Mutations in a minibinder against a bacteriophage head protein

The target was a protein from a tailed bacteriophage (Siphoviridae), designated portal protein, 15 protein, head protein.

Target sequence: MAEPLKYNKNIDLVKGESNLLFIAGLPVAYAKKDDFKFSPSTIDVASKFSGKYADKMGGKNEWSLSVEAFVSKTSGHMSYEALENIAASGKAVPFEICAVTLVDDNGVRSITKGAVFRKGRVTVSDLSKASSAGEYETCTCTLNGSGPLLNAEGNEIGSTEALTAAGVTIS

Starting binder sequence: SPMTSFEQYLFNIYMFIAVAQLVKSPDPEDREEAREILKFMTPDEYEEMIKDFRKNGKNDIADAVEEIMAEQ

Here is the predicted structure of the unmutated complex.
Amino acid sequence: MAEPLKYNKNIDLVKGESNLLFIAGLPVAYAKKDDFKFSPSTIDVASKFSGKYADKMGGKNEWSLSVEAFVSKTSGHMSYEALENIAASGKAVPFEICAVTLVDDNGVRSITKGAVFRKGRVTVSDLSKASSAGEYETCTCTLNGSGPLLNAEGNEIGSTEALTAAGVTIS
Amino acid sequence: SPMTSFEQYLFNIYMFIAVAQLVKSPDPEDREEAREILKFMTPDEYEEMIKDFRKNGKNDIADAVEEIMAEQ
């Protein structure tokens, strides 16, 4: 009786603490939970210094993320060399962080891009490579914000629109 | 629908990341979830994951995974 049914585990391998990261339109891997929290704190710190530095409202706070990424040696994917060239260029490229869900349904595997958490433009610095075997390379780098950090709706974090949507009233 | 080769690549990357995060967690539920993911891996995937962890200097993670597998 129990043998006629095989239960497939829908494994949510991303427990809301892991995200799919896109750099220059190419998915790379993932920001750790701790690194994700860094961006909101950076914005808050700069807000705390607004009175100390006159006109800080006009001088928008900088934001950054520290990431650990898995990259591919396969042509057509984000590679270490591609990240190295982006970093060396100093050019700001699009970035996006979104939710991701992994599913195994009776042996049929899929990956689903979920809601966008944050997006914007970044430069790459502090790129460091860790060795790996096979198709995977790990690296760490810093993504430095260039322009506003945006929510899913395209509103700047800390803007009136973002605060209102979050239910926050500031006089 | 079947995953593209790129989607398959990402799936494996996130699966390995999930295992690494879960085995480092002090939460017993996370250890059990790591066990569930490990049961679901093919032998080839398991071997590649362990090899990758050790090659990247993450021997403590590889050891933790091997301990979980030995409990079974």

Nothing was measured in a lab, and all structures and outcomes were computed predictions.

The binder was first modified through F6W, in helix 1, where F6 had no assignable contacts because the starting design could not be placed reliably on the target. Predicted affinity held about steady. The larger ring left the placement uncertain, and the starting design remained the parent sequence.

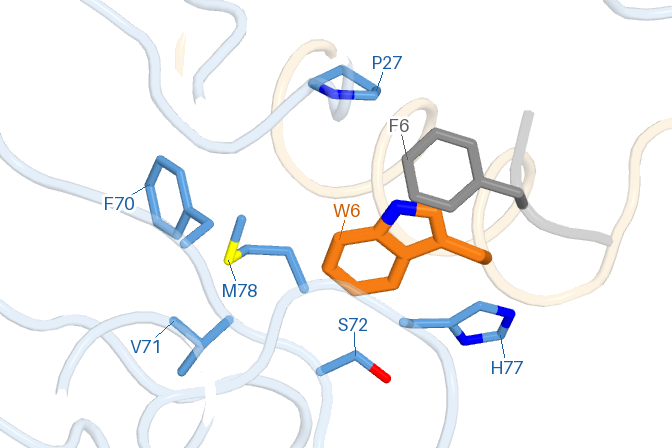
F6W is shown with the old side chain in gray, the new one in orange, and target residues including P27, F70, H77 and M78 in blue. The close-ups each come from a single predicted structure, whose polar contacts are dashed; some don't hold up in repeat predictions, and the text doesn't count them.

E45Y replaced a helix 3 glutamate whose partners were likewise unknown. This variant was expected to bind more weakly than the parent sequence and was dropped. It gave no dependable pose from which to explain the loss.

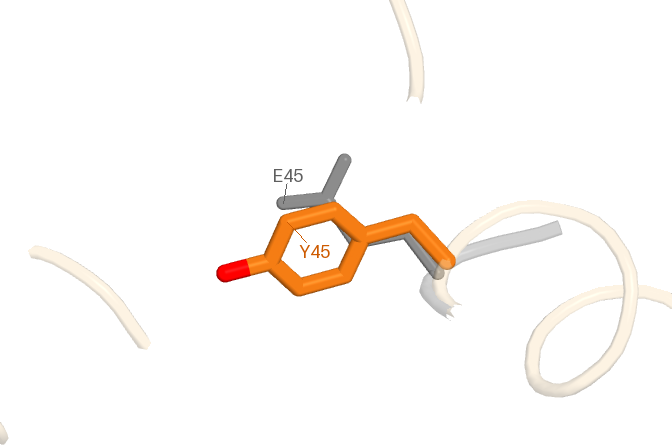
E45Y is shown with the old binder laid onto the new pose and no target residue close enough to draw.

F11E put an acid in place of a helix 1 phenylalanine, again with no established contacts. Modelled binding deteriorated, and F11 stayed. The placement was still unresolved, so a need for a nonpolar side chain here could only be guessed at.

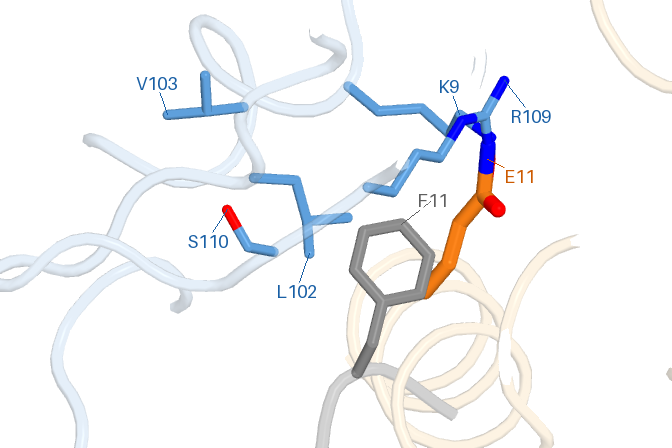
F11E is shown with target K9, L102, V103, R109 and S110.

Q21R lengthened and charged a helix 1 residue that had no known partner. The predicted result was a large gain in binding over the parent sequence. The binder now had a credible pose, with R21 lying against target Y30, hydrogen bonding to its backbone and forming a salt bridge with target D35. Arginine's reach and positive charge probably helped to fix the helix in place. Q21R was carried forward.

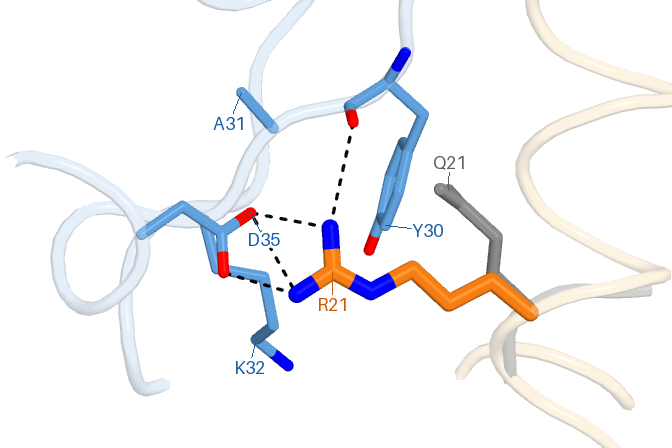
Q21R is shown with target Y30, A31, K32 and D35, with the old binder laid onto the new pose.

Through F16L, the binder was altered at a helix 1 residue that made no consistent contact with the target. Its computed affinity rose. L16 settled against target F70 and Y136, and the pose shifted: binder Y14 left target Y30 to hydrogen bond with S18, while binder I17 moved from target F70 to L20. The smaller leucine may have fitted beside the two target rings more easily than phenylalanine. F16L joined the parent sequence.

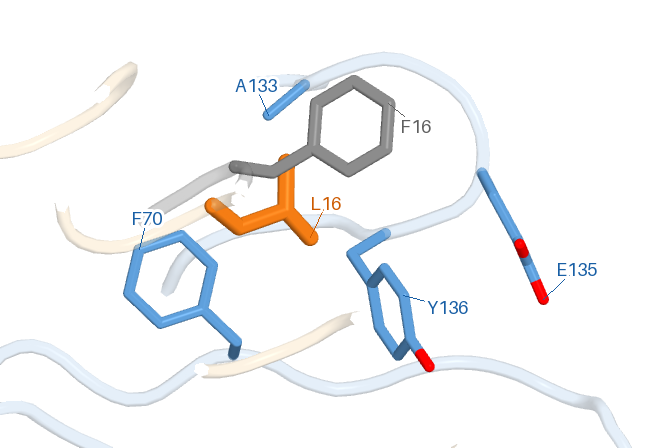
F16L is shown with target F70, A133, E135 and Y136.

Y14G and I17V shortened two helix 1 residues together. Y14 had touched target K15, S18, L20, V100, L102 and I111, with a hydrogen bond to S18, and I17 had rested on target L20 and Y30. The variant was predicted to bind far more weakly and was discarded. In a different pose, G14 only grazed target Y30, and V17 met target A31 and F70. Losing the broad tyrosine surface was a plausible cause, as was glycine's tendency to loosen helices, but neither mutation was tested alone.

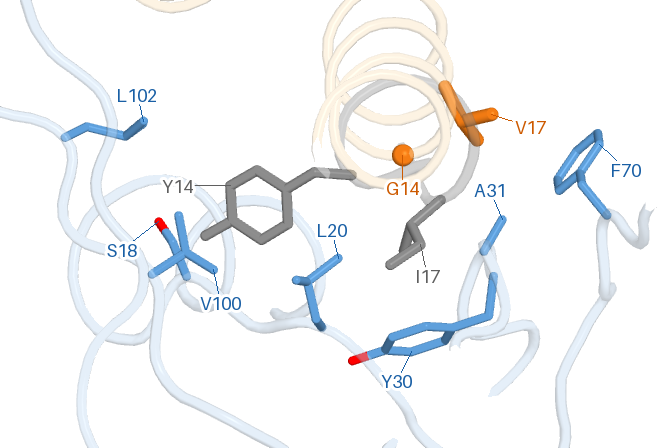
Y14G and I17V are shown with target S18, L20, Y30, A31, F70, V100 and L102.

A20G removed a helix 1 methyl group that had lain against target F70. Predicted binding persisted essentially unchanged, and the parent sequence kept A20. G20 had no lasting contact, and in a shifted pose binder I17 picked up target F70 while binder Y14 lost target S18. Either the methyl contributed little or the rearrangement made up for it.

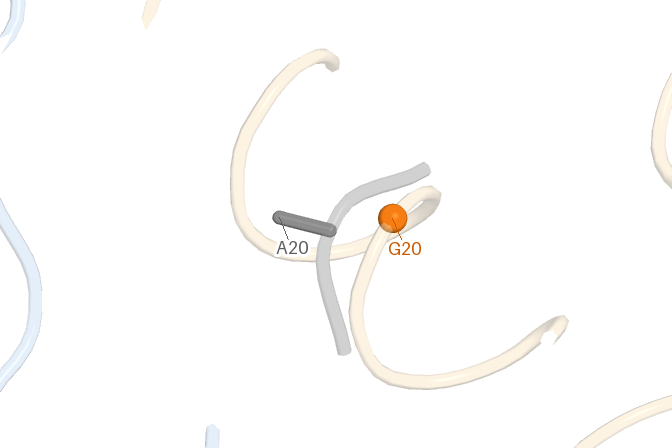
A20G is shown with the old binder laid onto the new pose and no target residue near enough to draw.

I17W in helix 1 came with Q72H at the binder's C terminus. I17 had contacted target L20 and Y30, whereas Q72 had only brushed target K6. The computed result was a loss of binding, and the pair was not kept. W17 spread over target A29, Y30, E68 and F70 but gave up L20, and H72 found no stable partner. Binder E33 also lost a salt bridge to target K15. The bulky indole may have disturbed the surrounding fit, though an effect of Q72H could not be excluded.

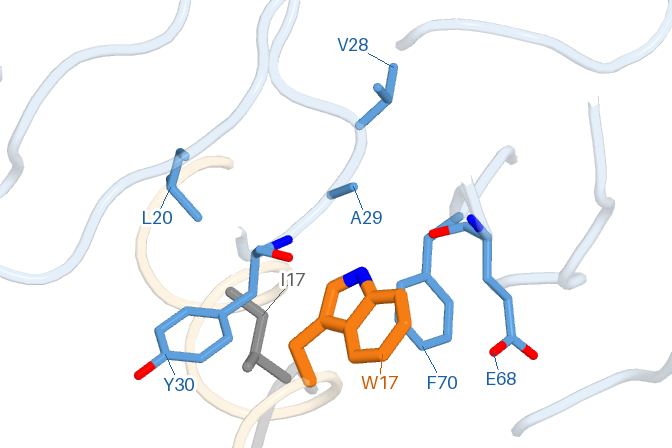
I17W is shown with target L20, V28, A29, Y30, E68 and F70.

The binder was next changed through A20M in helix 1 and K58R in a loop. A20 had sat against target F70, and K58 had skimmed target S131 and S132. Predicted affinity rose, and both mutations entered the parent sequence. M20 reached target A133 as well as F70, while R58 stayed as marginal as the lysine. Binder L10 and R21 gained contacts with target V100 and E68, respectively. A flexible nonpolar chain filling space beside F70 seemed the likelier explanation, but no variant separated the two mutations.

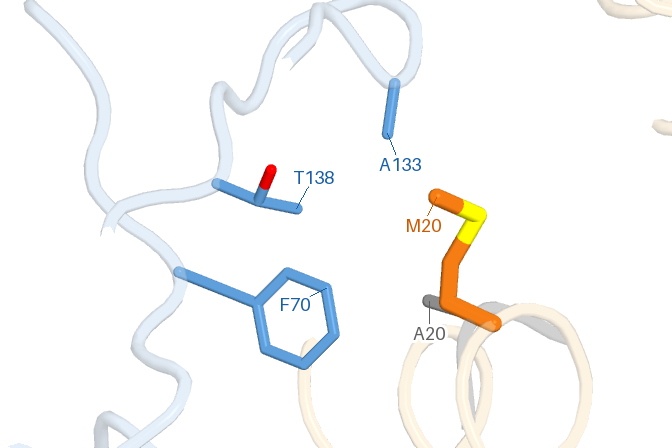
A20M is shown with target F70, A133 and T138.

L10M and Y46I altered helices 1 and 3. L10 had nestled among target F22, P27, V100 and I111, and Y46 had leaned on target L5. Much weaker binding was expected for this variant, which was set aside. M10 lost V100, I46 no longer held L5, and as the pose shifted binder Y9 came away from target L26 and Y136. Branched leucine may have filled its hydrophobic patch better, and isoleucine may have lacked tyrosine's reach.

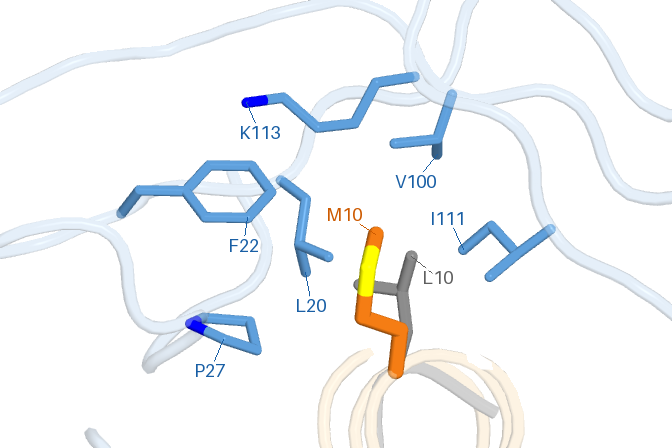
L10M is shown with target L20, F22, P27, V100, I111 and K113.

E7S in helix 1 was paired with F53G in helix 3. E7 had lain along target I111, and F53 had scarcely reached target A133. Modelled binding deteriorated sharply, so neither was retained. S7 only grazed target S110 and I111, G53 had no regular contact, and binder R21 lost a salt bridge it had by then formed with target E68. The direct contacts seemed too slight to explain so large a loss; glycine may have weakened the binder's own fold.

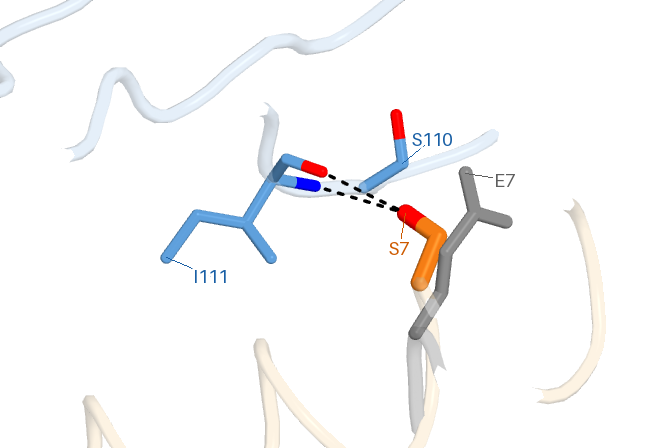
E7S is shown with target S110 and I111.

L22Y enlarged a helix 1 residue that had rested on target Y30. The prediction was a loss of binding relative to the parent sequence, which kept L22. Y22 touched both Y30 and K32 of the target, but binder E33 lost its hydrogen bond to Y30, and binder F11 parted from target R109. The added ring possibly crowded the area around Y30, costing more than its new contact returned.

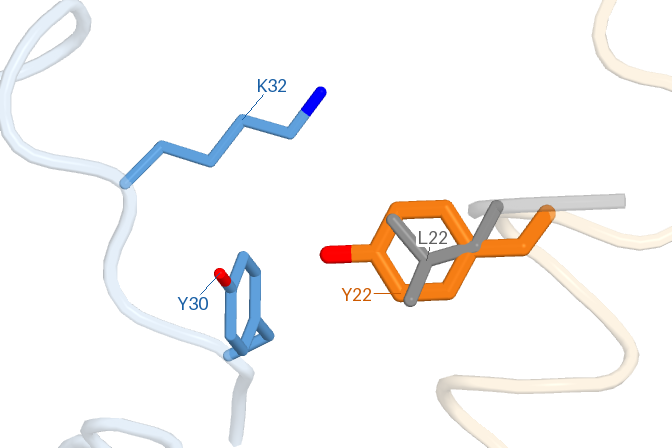
L22Y is shown with target Y30 and K32.

Through E7I and M69F, the binder was modified in helices 1 and 4, where E7 had touched target I111 and M69 target L5. Computed affinity fell steeply, and the variant was dropped. I7 lay against target S110 and I111, but F69 did not hold L5. Binder Y9, L10 and I13 lost target L26, V100 and Y136, respectively. Either removing the glutamate or replacing flexible methionine with a rigid ring could have unsettled the fit.

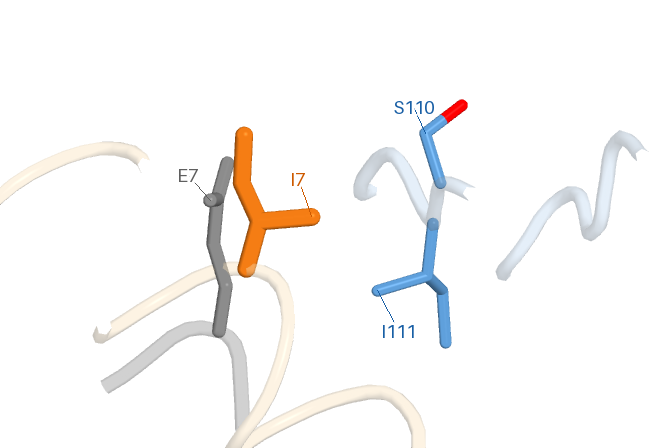
E7I is shown with target S110 and I111.

K24R exchanged one basic residue for another at a loop position with no persistent target contact. The variant was expected to bind on par with the parent sequence and was not adopted. R24 also found no partner, which probably explained the tie, although binder L10 lost target V100 and binder F11 lost target R109.

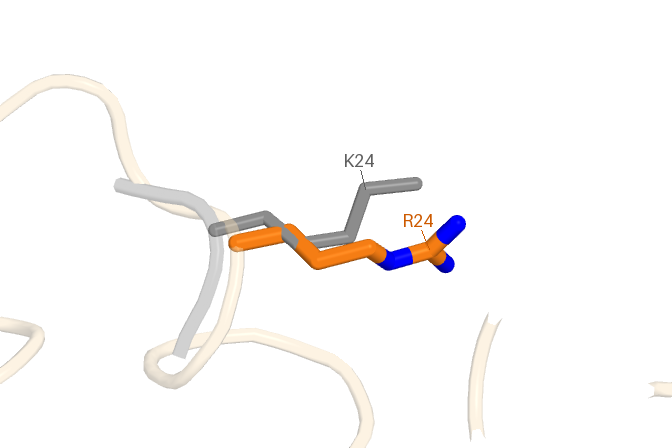
K24R is shown with no target residue close enough to draw.

N12D and Y14V both lay in helix 1. N12 had touched target Y136, while Y14 had contacted target S18 and L102 and hydrogen bonded to S18 and the backbone of E17 and S18. Predicted binding deteriorated greatly, and the parent sequence stood. In a shifted pose, D12 hardly reached Y136, and the new valine met target V14, L20, V100 and L102 without those hydrogen bonds. Nonpolar contact perhaps could not replace the tyrosine hydroxyl, though a negative charge beside Y136 may also have been costly.

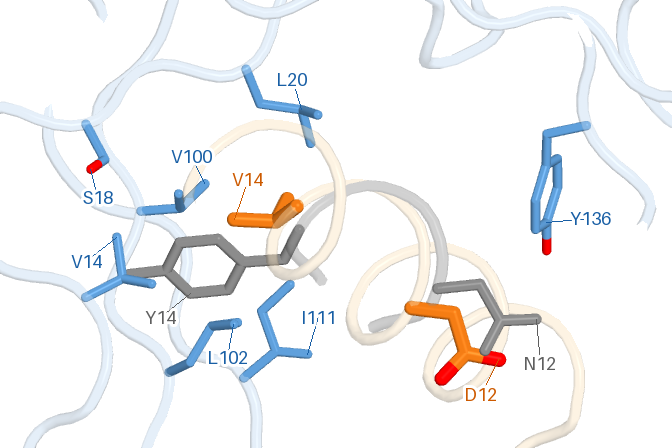
Y14V and N12D are shown with target V14, S18, L20, V100, L102, I111 and Y136.

I13Y and L16N changed neighbours on one face of helix 1. Both had pressed against target F70 and Y136, and I13 also against P27. The computed result was a large loss of binding, and the pair was rejected. The binder could no longer be placed reliably, so no new contacts could be read. Extra bulk at 13, a polar amide at 16, or both presumably spoiled the match to the aromatic patch.

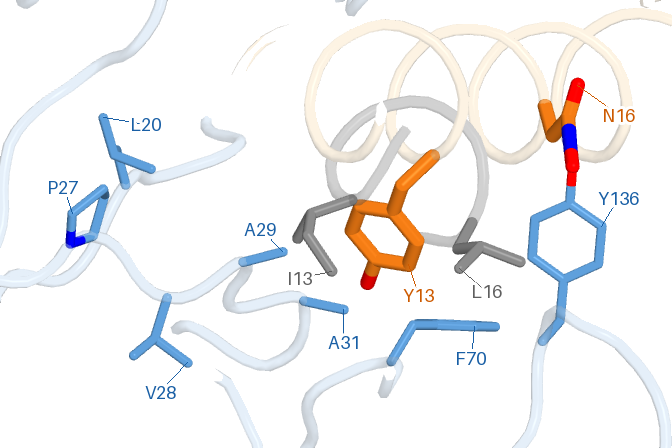
I13Y and L16N are shown with target residues including P27, V28, F70 and Y136.

Helix 1 was also modified through F11K and I13L. F11 had lain on target L102 and R109, and I13 on target P27, F70 and Y136. Predicted affinity fell markedly, and neither mutation was kept. K11 moved to target I111, while L13 retained the isoleucine's partners and added V28. Binder Y9 lost target L26, and binder N12 lost target Y136. Trading the ring for a charge may have hurt, in line with F11E, but leucine's different branching could also have contributed.

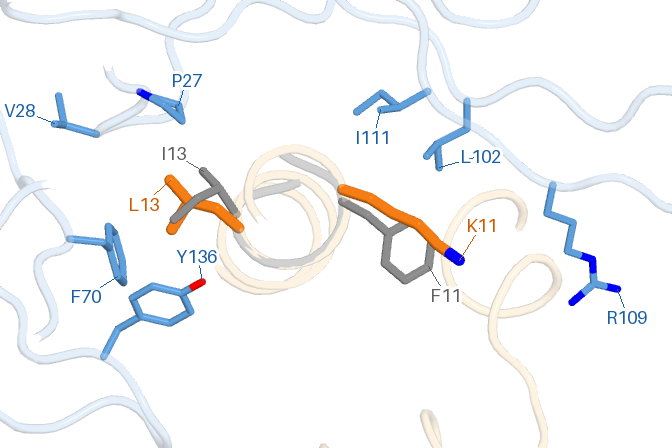
I13L and F11K are shown with target P27, V28, F70, L102, R109, I111 and Y136.

The best design overall carried F16L, A20M, Q21R and K58R. It had a confidently modelled interface and was predicted to bind far better than the starting design.

Final binder sequence: SPMTSFEQYLFNIYMLIAVMRLVKSPDPEDREEAREILKFMTPDEYEEMIKDFRKNGRNDIADAVEEIMAEQ

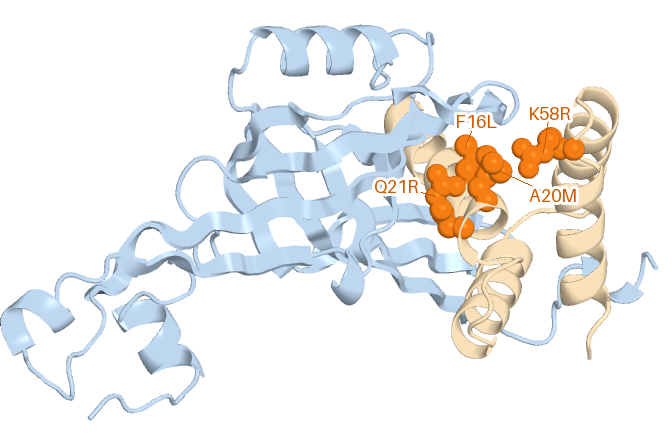
The whole final complex is shown with the target in pale blue, the binder in pale orange and the side chains that differ from the start as orange spheres.

The predictions favored a binder that laid a largely nonpolar helix 1 across the target's strands. Binder I13, L16, I17 and M20 gathered around target F70, with I13 and L16 also covering Y136. Binder L10 filled the target patch of F22, P27, V100 and I111, and binder F11 covered target L102 and R109. Single mutations supported leucine over phenylalanine at 16, leucine over tyrosine at 22 and, without a reliable pose, phenylalanine over glutamate at 11. Support for L10, I13, I17 and M20 came only from paired mutations.

Around that core, the predictions favored specific polar partners, most clearly arginine at 21, which finally paired with target E68. Binder Y14 hydrogen bonded to target E17 and S18, and binder Y9 to the backbone of target P27 and M78. Binder D30 and E45 formed salt bridges with target K32 and R109, respectively. Binder F40 covered the target strands around V14 and L102, and binder Y46 and M69 held target L5.

The predictions went against variants that put a charge at binder position 11, a small residue at 14 or a ring at 22. With less certainty about the individual cause, they also disfavored large rings at 13 or 17, a polar residue at 16, replacement of E7, glycine at 53, and changes that gave up contact with target L5.